# Refining a nanobody against a clostridial DUF4363 protein

The target, a DUF4363 domain-containing protein from Clostridium: MKNILTSLGLFLALISFMFYSHIKLNKACIEIIDISENLEELISNEDWEGGYTKAIELIDSVTQSSTPLSLYINHTEFDNISSEAIKLTQYIETTDEEDSLASIHLIKFSAETMLKLQEIRLKNIF

The starting nanobody: DVQLQESGGGLVQAGGSLRLSCAASGSLESLPTAGWWRQAPGKEREFVARIKGGGVIYLADSVKGRFTISIDSAENTLALQMNRLKPEDTAVYYCFAVDQLAYWGQGTQVTVSS

The predicted pose of the binder on its target:
Amino acid sequence: MKNILTSLGLFLALISFMFYSHIKLNKACIEIIDISENLEELISNEDWEGGYTKAIELIDSVTQSSTPLSLYINHTEFDNISSEAIKLTQYIETTDEEDSLASIHLIKFSAETMLKLQEIRLKNIF
Amino acid sequence: DVQLQESGGGLVQAGGSLRLSCAASGSLESLPTAGWWRQAPGKEREFVARIKGGGVIYLADSVKGRFTISIDSAENTLALQMNRLKPEDTAVYYCFAVDQLAYWGQGTQVTVSS
């Protein structure tokens, strides 16, 4: 029957999309964590211009990741990371090392948390 | 969403001047930051200049004293005045703005001949 084949086709498409979305989300989280670690090093060495450049790269990474995933995942965590990254740029512009490092650690923690939740989902398949 | 459109790029002799313009769909003065980046062939994007709300200006060390950035509130455009251009300034120049997210224009080519 065509209805059964159509339903099977839609099911397979949904499964493929879920797998694709999982891979993309993991890559986005890893990228955010890597940029955050680089930012931590830059700020700790008082490289404020390099820190600003890297913070903009962080916001751009979030922007590029959230746009293609916007229909498929909850925006809230990416919005939180983006808001904190905007605050980070202000701390960098005022050479506020303490608040800059605090913002970097919060961003990294948020991305690590998202990555761990994806790992828990895979383990629950057992 | 902020839509950005660059104009004013072209070919210029070394030592010459060029003025880039960026039209925005929203108020540039209400945004936390707007500015310019550039990308030379085979290189990563490089920060050039930015202006914050309130008029605070930041310039990359490589362009200090040669480039000027400003906002024309009446036209709602972001301008980059480039003076004493060098062949090293050859790149695609991108307008960018940061609100909740980062927004980029499509780029305008600037070529500085020796």

The site was helical, comprising target Glu49, Tyr52, Thr53, Ile56, Glu57, Ile59, Asp60, Ile86, Thr89, Gln90, Glu93 and Thr94. Numbering runs sequentially along each chain and follows no antibody scheme. Every structure here was computed, and every verdict on binding is a prediction from a modeled interface, not a measurement.

Each trial altered the incumbent, the best design so far. The first incumbent was the starting nanobody, which could not be placed reliably on the target.

## Trial 1: Y58N and L101F

Y58N in CDR2 with L101F in CDR3, set against the incumbent, gave roughly a tie in predicted binding. Neither design docked convincingly, so there were no contacts to interpret. The starting sequence stayed.

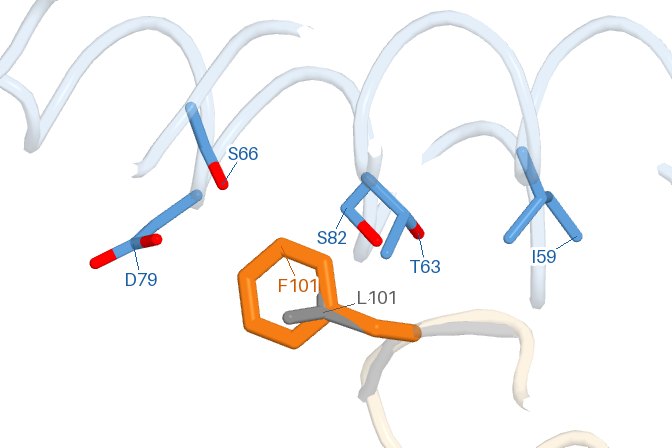
L101F near target Ile59, Thr63 and Ser82, with the old side chain gray, the new one orange and target residues blue. Each close-up shows one of several predicted models, with close polar atoms joined by dashes; the text follows the consensus of the predictions, so the two can differ.

## Trial 2: A34V and A102L

For the variant with A34V in CDR1 and A102L in CDR3, predicted affinity rose greatly. A defined pose emerged, with binder Leu102 lying against target Ile56 and Ile59. Leucine reaches farther than alanine and plausibly suited this hydrophobic patch. Binder Val34 made no lasting target contact, but an indirect contribution could not be excluded. Both replacements were carried forward.

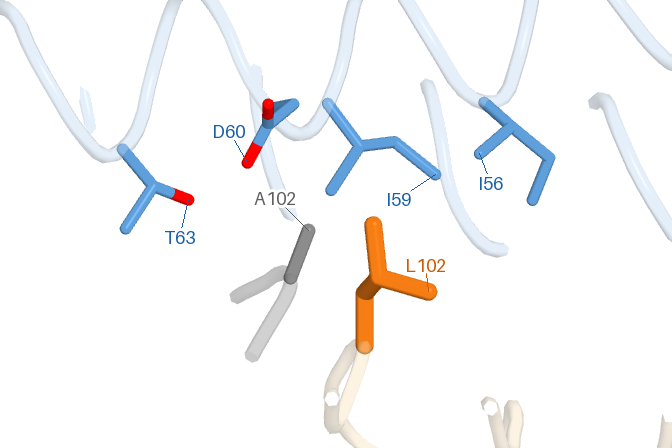
A102L with target Ile56, Ile59, Asp60 and Thr63.

## Trial 3: T33L and Y58R

Predicted affinity following T33L in CDR1 and Y58R turned out lower. Binder Thr33 had hydrogen-bonded to target Glu93, whereas leucine, lacking a hydroxyl, only grazed target Tyr52 and Ile56. Arginine at 58 turned a faint contact with target Glu49 into a salt bridge. However, the pose shifted, and binder Leu102 and Trp104 left target Ile56, losses that may have outweighed the new contacts. The incumbent stood.

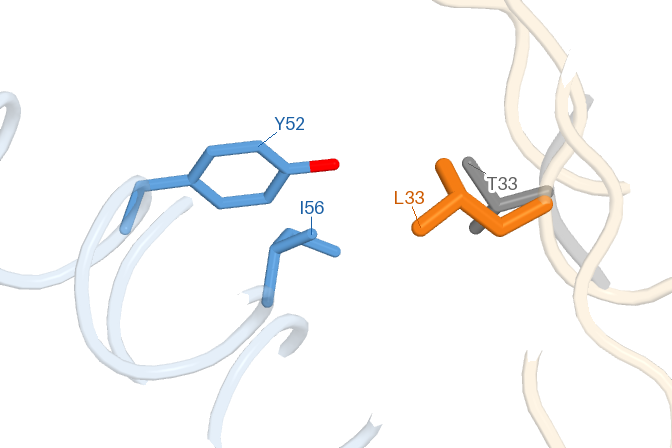
T33L with target Tyr52 and Ile56, the old binder laid onto the new pose.

## Trial 4: R50L

Modeled binding after R50L in CDR2 was much weaker. Binder Arg50 had rested on target Tyr52 and formed a salt bridge with Glu93; with leucine, no reliable pose remained. This lone replacement suggested that the site needed arginine's reach and positive charge. It was discarded.

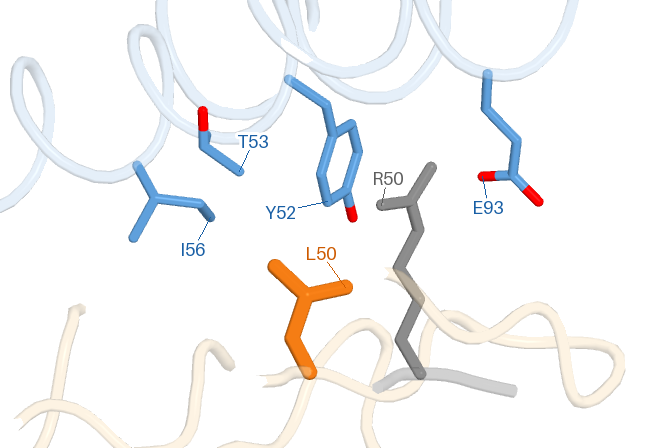
R50L with target Tyr52, Thr53, Ile56 and Glu93.

## Trial 5: F96I and V98Y

The model suggested that F96I and V98Y, both in CDR3, severely hindered recognition of the target. Binder Phe96 and Val98 had only brushed target Tyr52 and Ile56, with Val98 also near Ile86, Thr89 and Gln90. The variant had no dependable pose. Tyrosine may have crowded the space that valine occupied, though either replacement could have been responsible. Neither was kept.

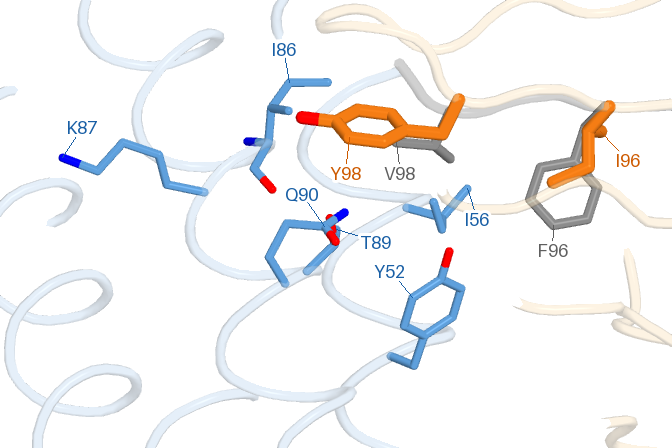
V98Y and F96I among target Tyr52, Ile56, Ile86 and Thr89, the variant laid onto the earlier pose.

## Trial 6: T33D and Y58N

Comparing T33D plus Y58N with the incumbent, predicted binding favored the incumbent. Aspartate at 33 packed against and hydrogen-bonded to target Tyr52, but put a negative charge beside Glu93, threonine's former partner. Binder Lys52 also lost its hydrogen bond to that glutamate's backbone. Asparagine at 58, like tyrosine, merely skimmed target Glu49. Repulsion was a plausible cause, and the pair was dropped.

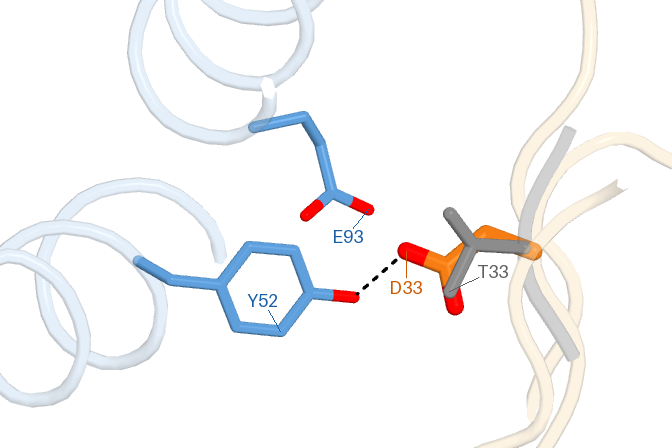
T33D with target Tyr52 and Glu93.

## Trial 7: L59V and F96L

With L59V in CDR2 and F96L, predicted affinity stayed about level. Neither residue at binder position 59 engaged the target. Leucine at 96 settled against target Ile56, which phenylalanine had only grazed, so an aromatic ring seemed dispensable here. The incumbent remained.

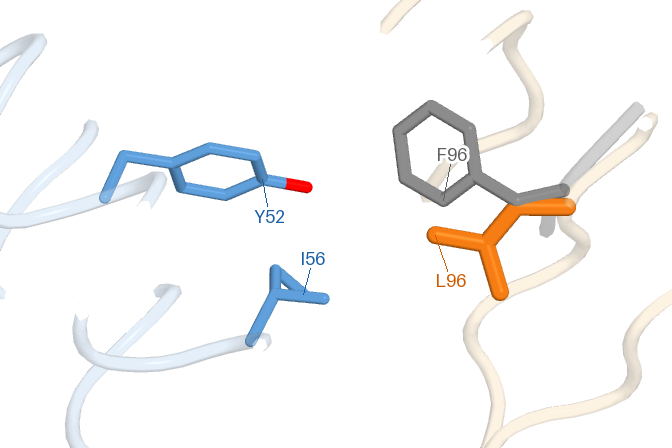
F96L with target Tyr52 and Ile56.

## Trial 8: T33K and F96Q

Computed affinity following T33K and F96Q came out far lower. Lysine at 33 exchanged threonine's hydrogen bond to target Glu93 for a salt bridge and hydrogen-bonded to Thr89. Binder Lys52 switched from that glutamate's backbone to its side chain. Glutamine at 96 kept only slight contact with target Ile56. These largely favorable-looking contacts did not explain the result, although a polar amide beside isoleucine may have been costly. Both replacements were rejected.

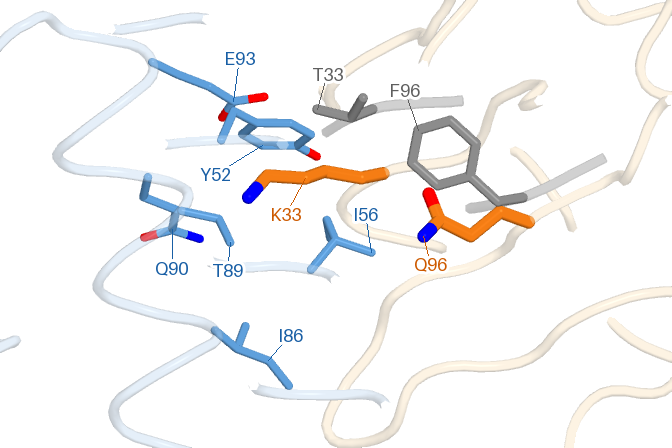
T33K and F96Q with target Tyr52, Ile56, Thr89 and Glu93.

## Trial 9: K52Y

Binding after K52Y in CDR2 was predicted to be stronger. Lysine had packed against target Glu93 and hydrogen-bonded to its backbone; tyrosine spread across both Glu93 and Thr94. Binder Tyr58 took over the backbone hydrogen bond, and Arg50 gained packing against the same glutamate. The broad ring apparently helped its neighbors fit too. This variant became the incumbent.

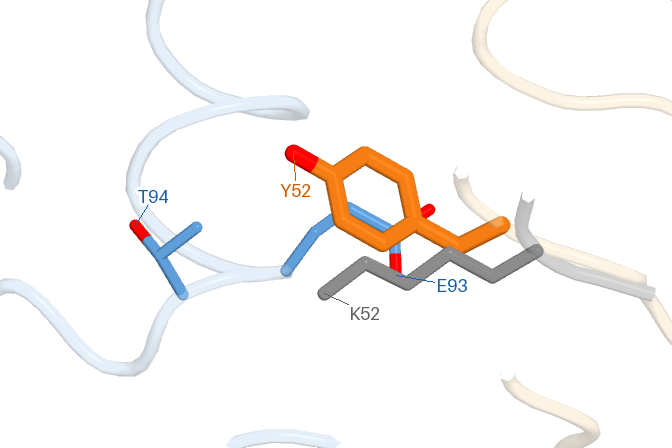
K52Y with target Glu93 and Thr94.

## Trial 10: V98H

According to the model, V98H badly impaired recognition. In the incumbent, binder Val98 nestled against target Ile86, and with histidine the pose became uncertain. A larger, polar ring was probably a poor match for this nonpolar contact. Valine was retained.

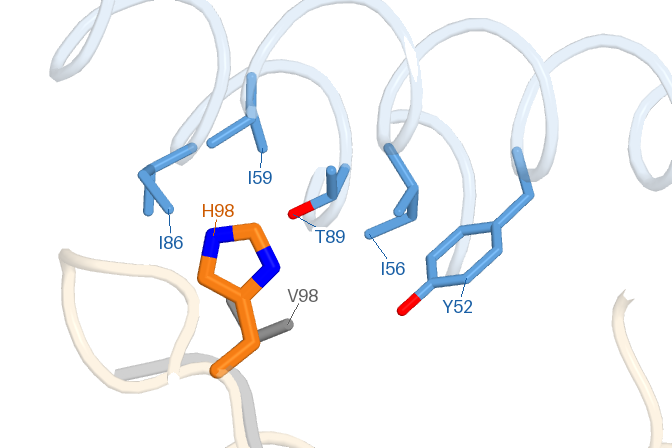
V98H among target Tyr52, Ile56, Ile86 and Thr89, the variant laid onto the earlier pose.

## Trial 11: R50N and L101H

R50N with L101H lost to the incumbent by a wide margin in predicted binding. Binder Arg50 had been forming salt bridges with target Glu49 and Glu93, while Leu101 scarcely reached target Ile86. The variant could not be placed reliably. Short, neutral asparagine was the likelier cause, given trial 4, and neither replacement was kept.

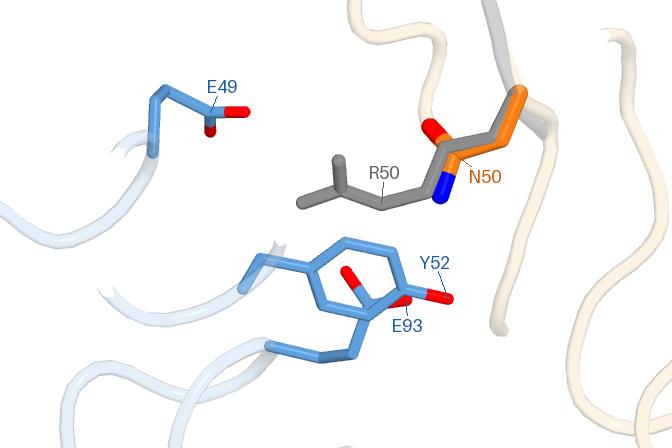
R50N with target Glu49, Tyr52 and Glu93, the variant laid onto the earlier pose.

## Trial 12: Y52N and F96M

For the Y52N and F96M variant, predicted affinity held roughly steady. Asparagine at 52 traded tyrosine's packing for a hydrogen bond to target Glu93, and methionine at 96 touched target Tyr52 more lightly than phenylalanine had. The pose moved: binder Thr33 lost its hydrogen bond, while Pro32 met target Ile86 and binder Tyr58 packed against target Glu93. Gains and losses apparently balanced, leaving the incumbent in place.

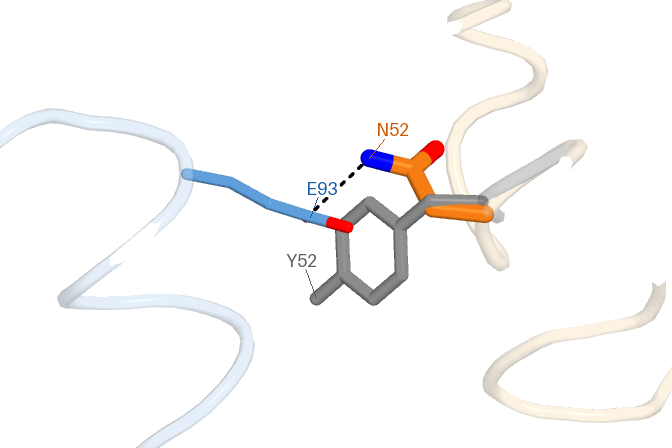
Y52N with target Glu93, the old binder laid onto the new pose.

## Trial 13: R50Y and Y52L

Predicted affinity following R50Y and Y52L proved far lower. The pair removed the arginine linking target Glu49 and Glu93 and the ring covering Glu93 and Thr94, and no credible pose survived. The missing charge again offered an explanation, though leucine's share was unknown. The variant was set aside.

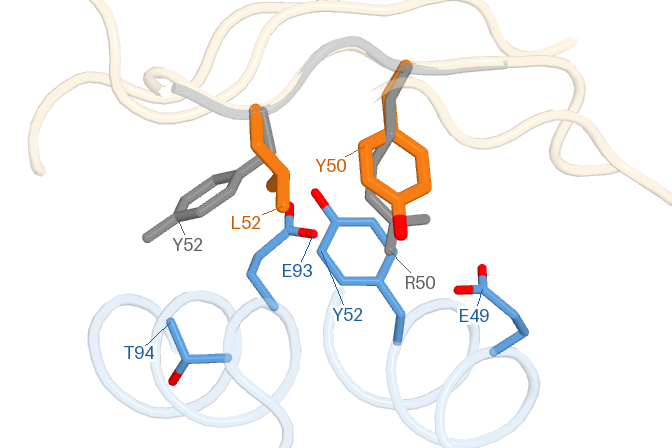
R50Y and Y52L with target Glu49, Tyr52, Glu93 and Thr94, the variant laid onto the earlier pose.

## Trial 14: R50F and Y58F

Computed binding after R50F and Y58F was much weaker. Phenylalanine at 50 still lay against target Tyr52 but could form no salt bridges. At 58, deleting the hydroxyl removed the hydrogen bond to the backbone of target Glu93. The pose shifted, with binder Phe47 replacing Trp37 against target Thr53 and Ile56. Aromatic packing seemed unable to replace the polar contacts, and the incumbent stayed.

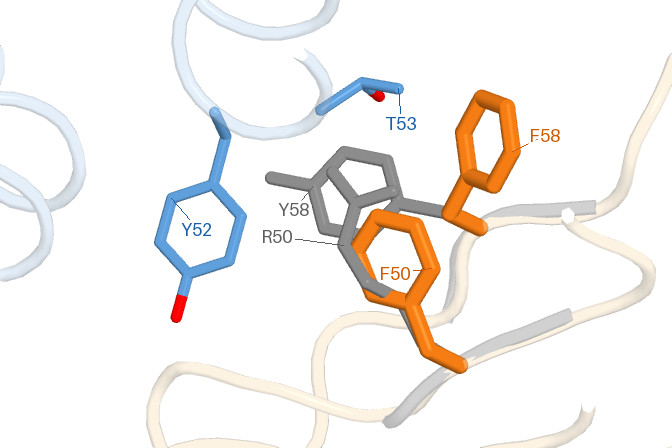
R50F and Y58F with target Tyr52 and Thr53, the old binder laid onto the new pose.

## Trial 15: V98N

The model indicated that V98N greatly hindered recognition. Without valine against target Ile86, the nanobody had no well-defined pose. Asparagine is near valine in size, so polarity or shape, and not bulk alone, probably mattered here. Valine again stayed.

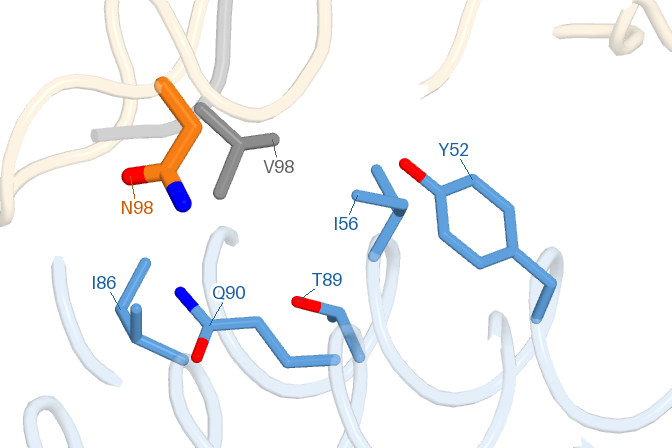
V98N among target Tyr52, Ile56, Ile86 and Thr89, the variant laid onto the earlier pose.

## Trial 16: P32K and F96Y

Between P32K in CDR1 plus F96Y and the incumbent, the predicted advantage went to the variant. Lysine at 32 lay against target Gln90, which proline had hardly reached. Tyrosine at 96 preserved phenylalanine's packing on target Tyr52 and added a hydrogen bond to it. Either could have supplied the gain, and both were carried forward.

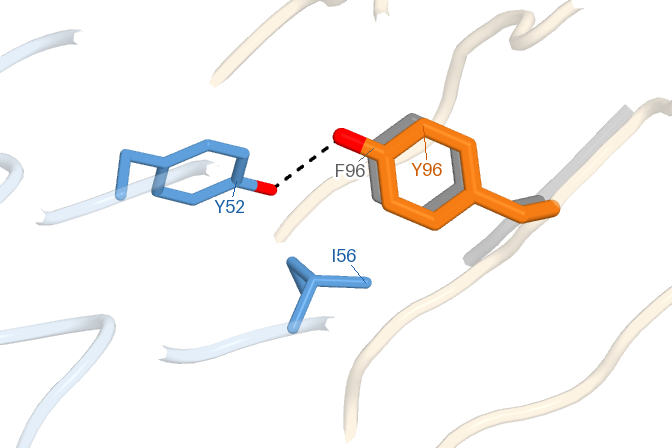
F96Y with target Tyr52 and Ile56.

## Trial 17: K32E and Y58G

With K32E and Y58G, predicted affinity fell steeply. Glutamate at 32 kept only a glancing contact with target Gln90. Glycine at 58 gave up tyrosine's packing against target Glu49 and its hydrogen bond to the Glu93 backbone. The pose shifted, loosening the packing of binder Arg50 and Tyr96. Lost support and added negative charge may both have contributed, and the pair was rejected.

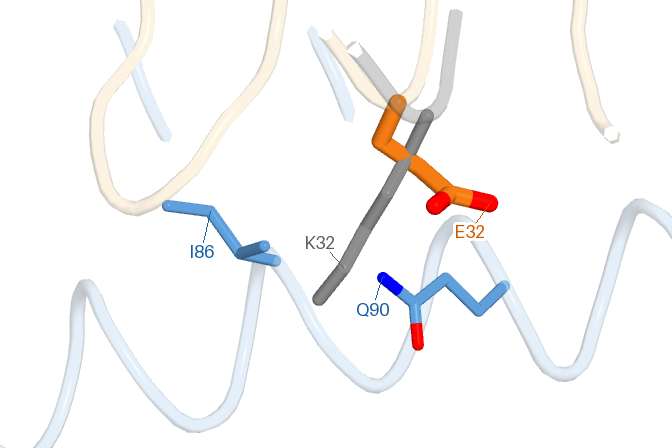
K32E with target Ile86 and Gln90.

## What the target wants from a binder

The best design came from trial 16 and carried P32K, A34V, K52Y, F96Y and A102L. It was predicted to bind far better than the start, with moderate confidence in its interface.

The final sequence: DVQLQESGGGLVQAGGSLRLSCAASGSLESLKTVGWWRQAPGKEREFVARIYGGGVIYLADSVKGRFTISIDSAENTLALQMNRLKPEDTAVYYCYAVDQLLYWGQGTQVTVSS

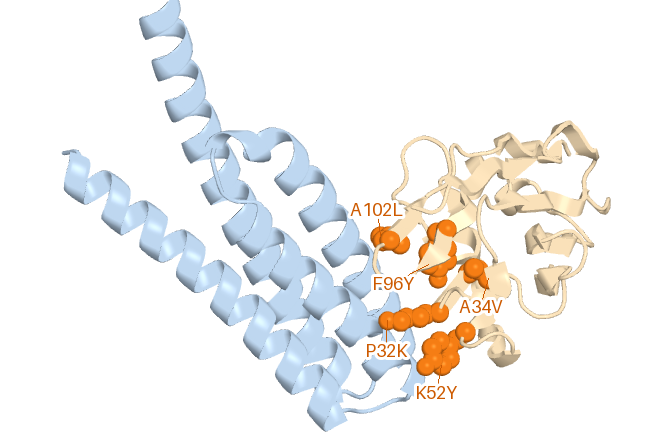
The final complex, with the target pale blue, the binder pale orange and side chains differing from the start as orange spheres.

The predictions favored a long, positive side chain at binder position 50, where arginine bridged target Glu49 and Glu93. Binder Thr33 and Tyr58 supplied hydrogen bonds to the latter glutamate, although they were only replaced in paired edits. At binder position 52, tyrosine beat lysine, while asparagine was tolerated alongside F96M.

The target's isoleucines favored nonpolar partners: compact binder Val98 against Ile86, and Leu102 against Ile56 and Ile59. The framework's Trp37 and Trp104 also covered target Ile56, with Trp104 hydrogen-bonding to Asp60. Binder position 96 accepted leucine or methionine, but the best design paired tyrosine there, against target Tyr52, with Lys32 against target Gln90.

The predictions argued most strongly against neutral replacements for binder Arg50 and polar or bulky ones for Val98. More tentatively, they disfavored acidic residues at 32 and 33, and giving up Thr33 or Tyr58, even for a new salt bridge.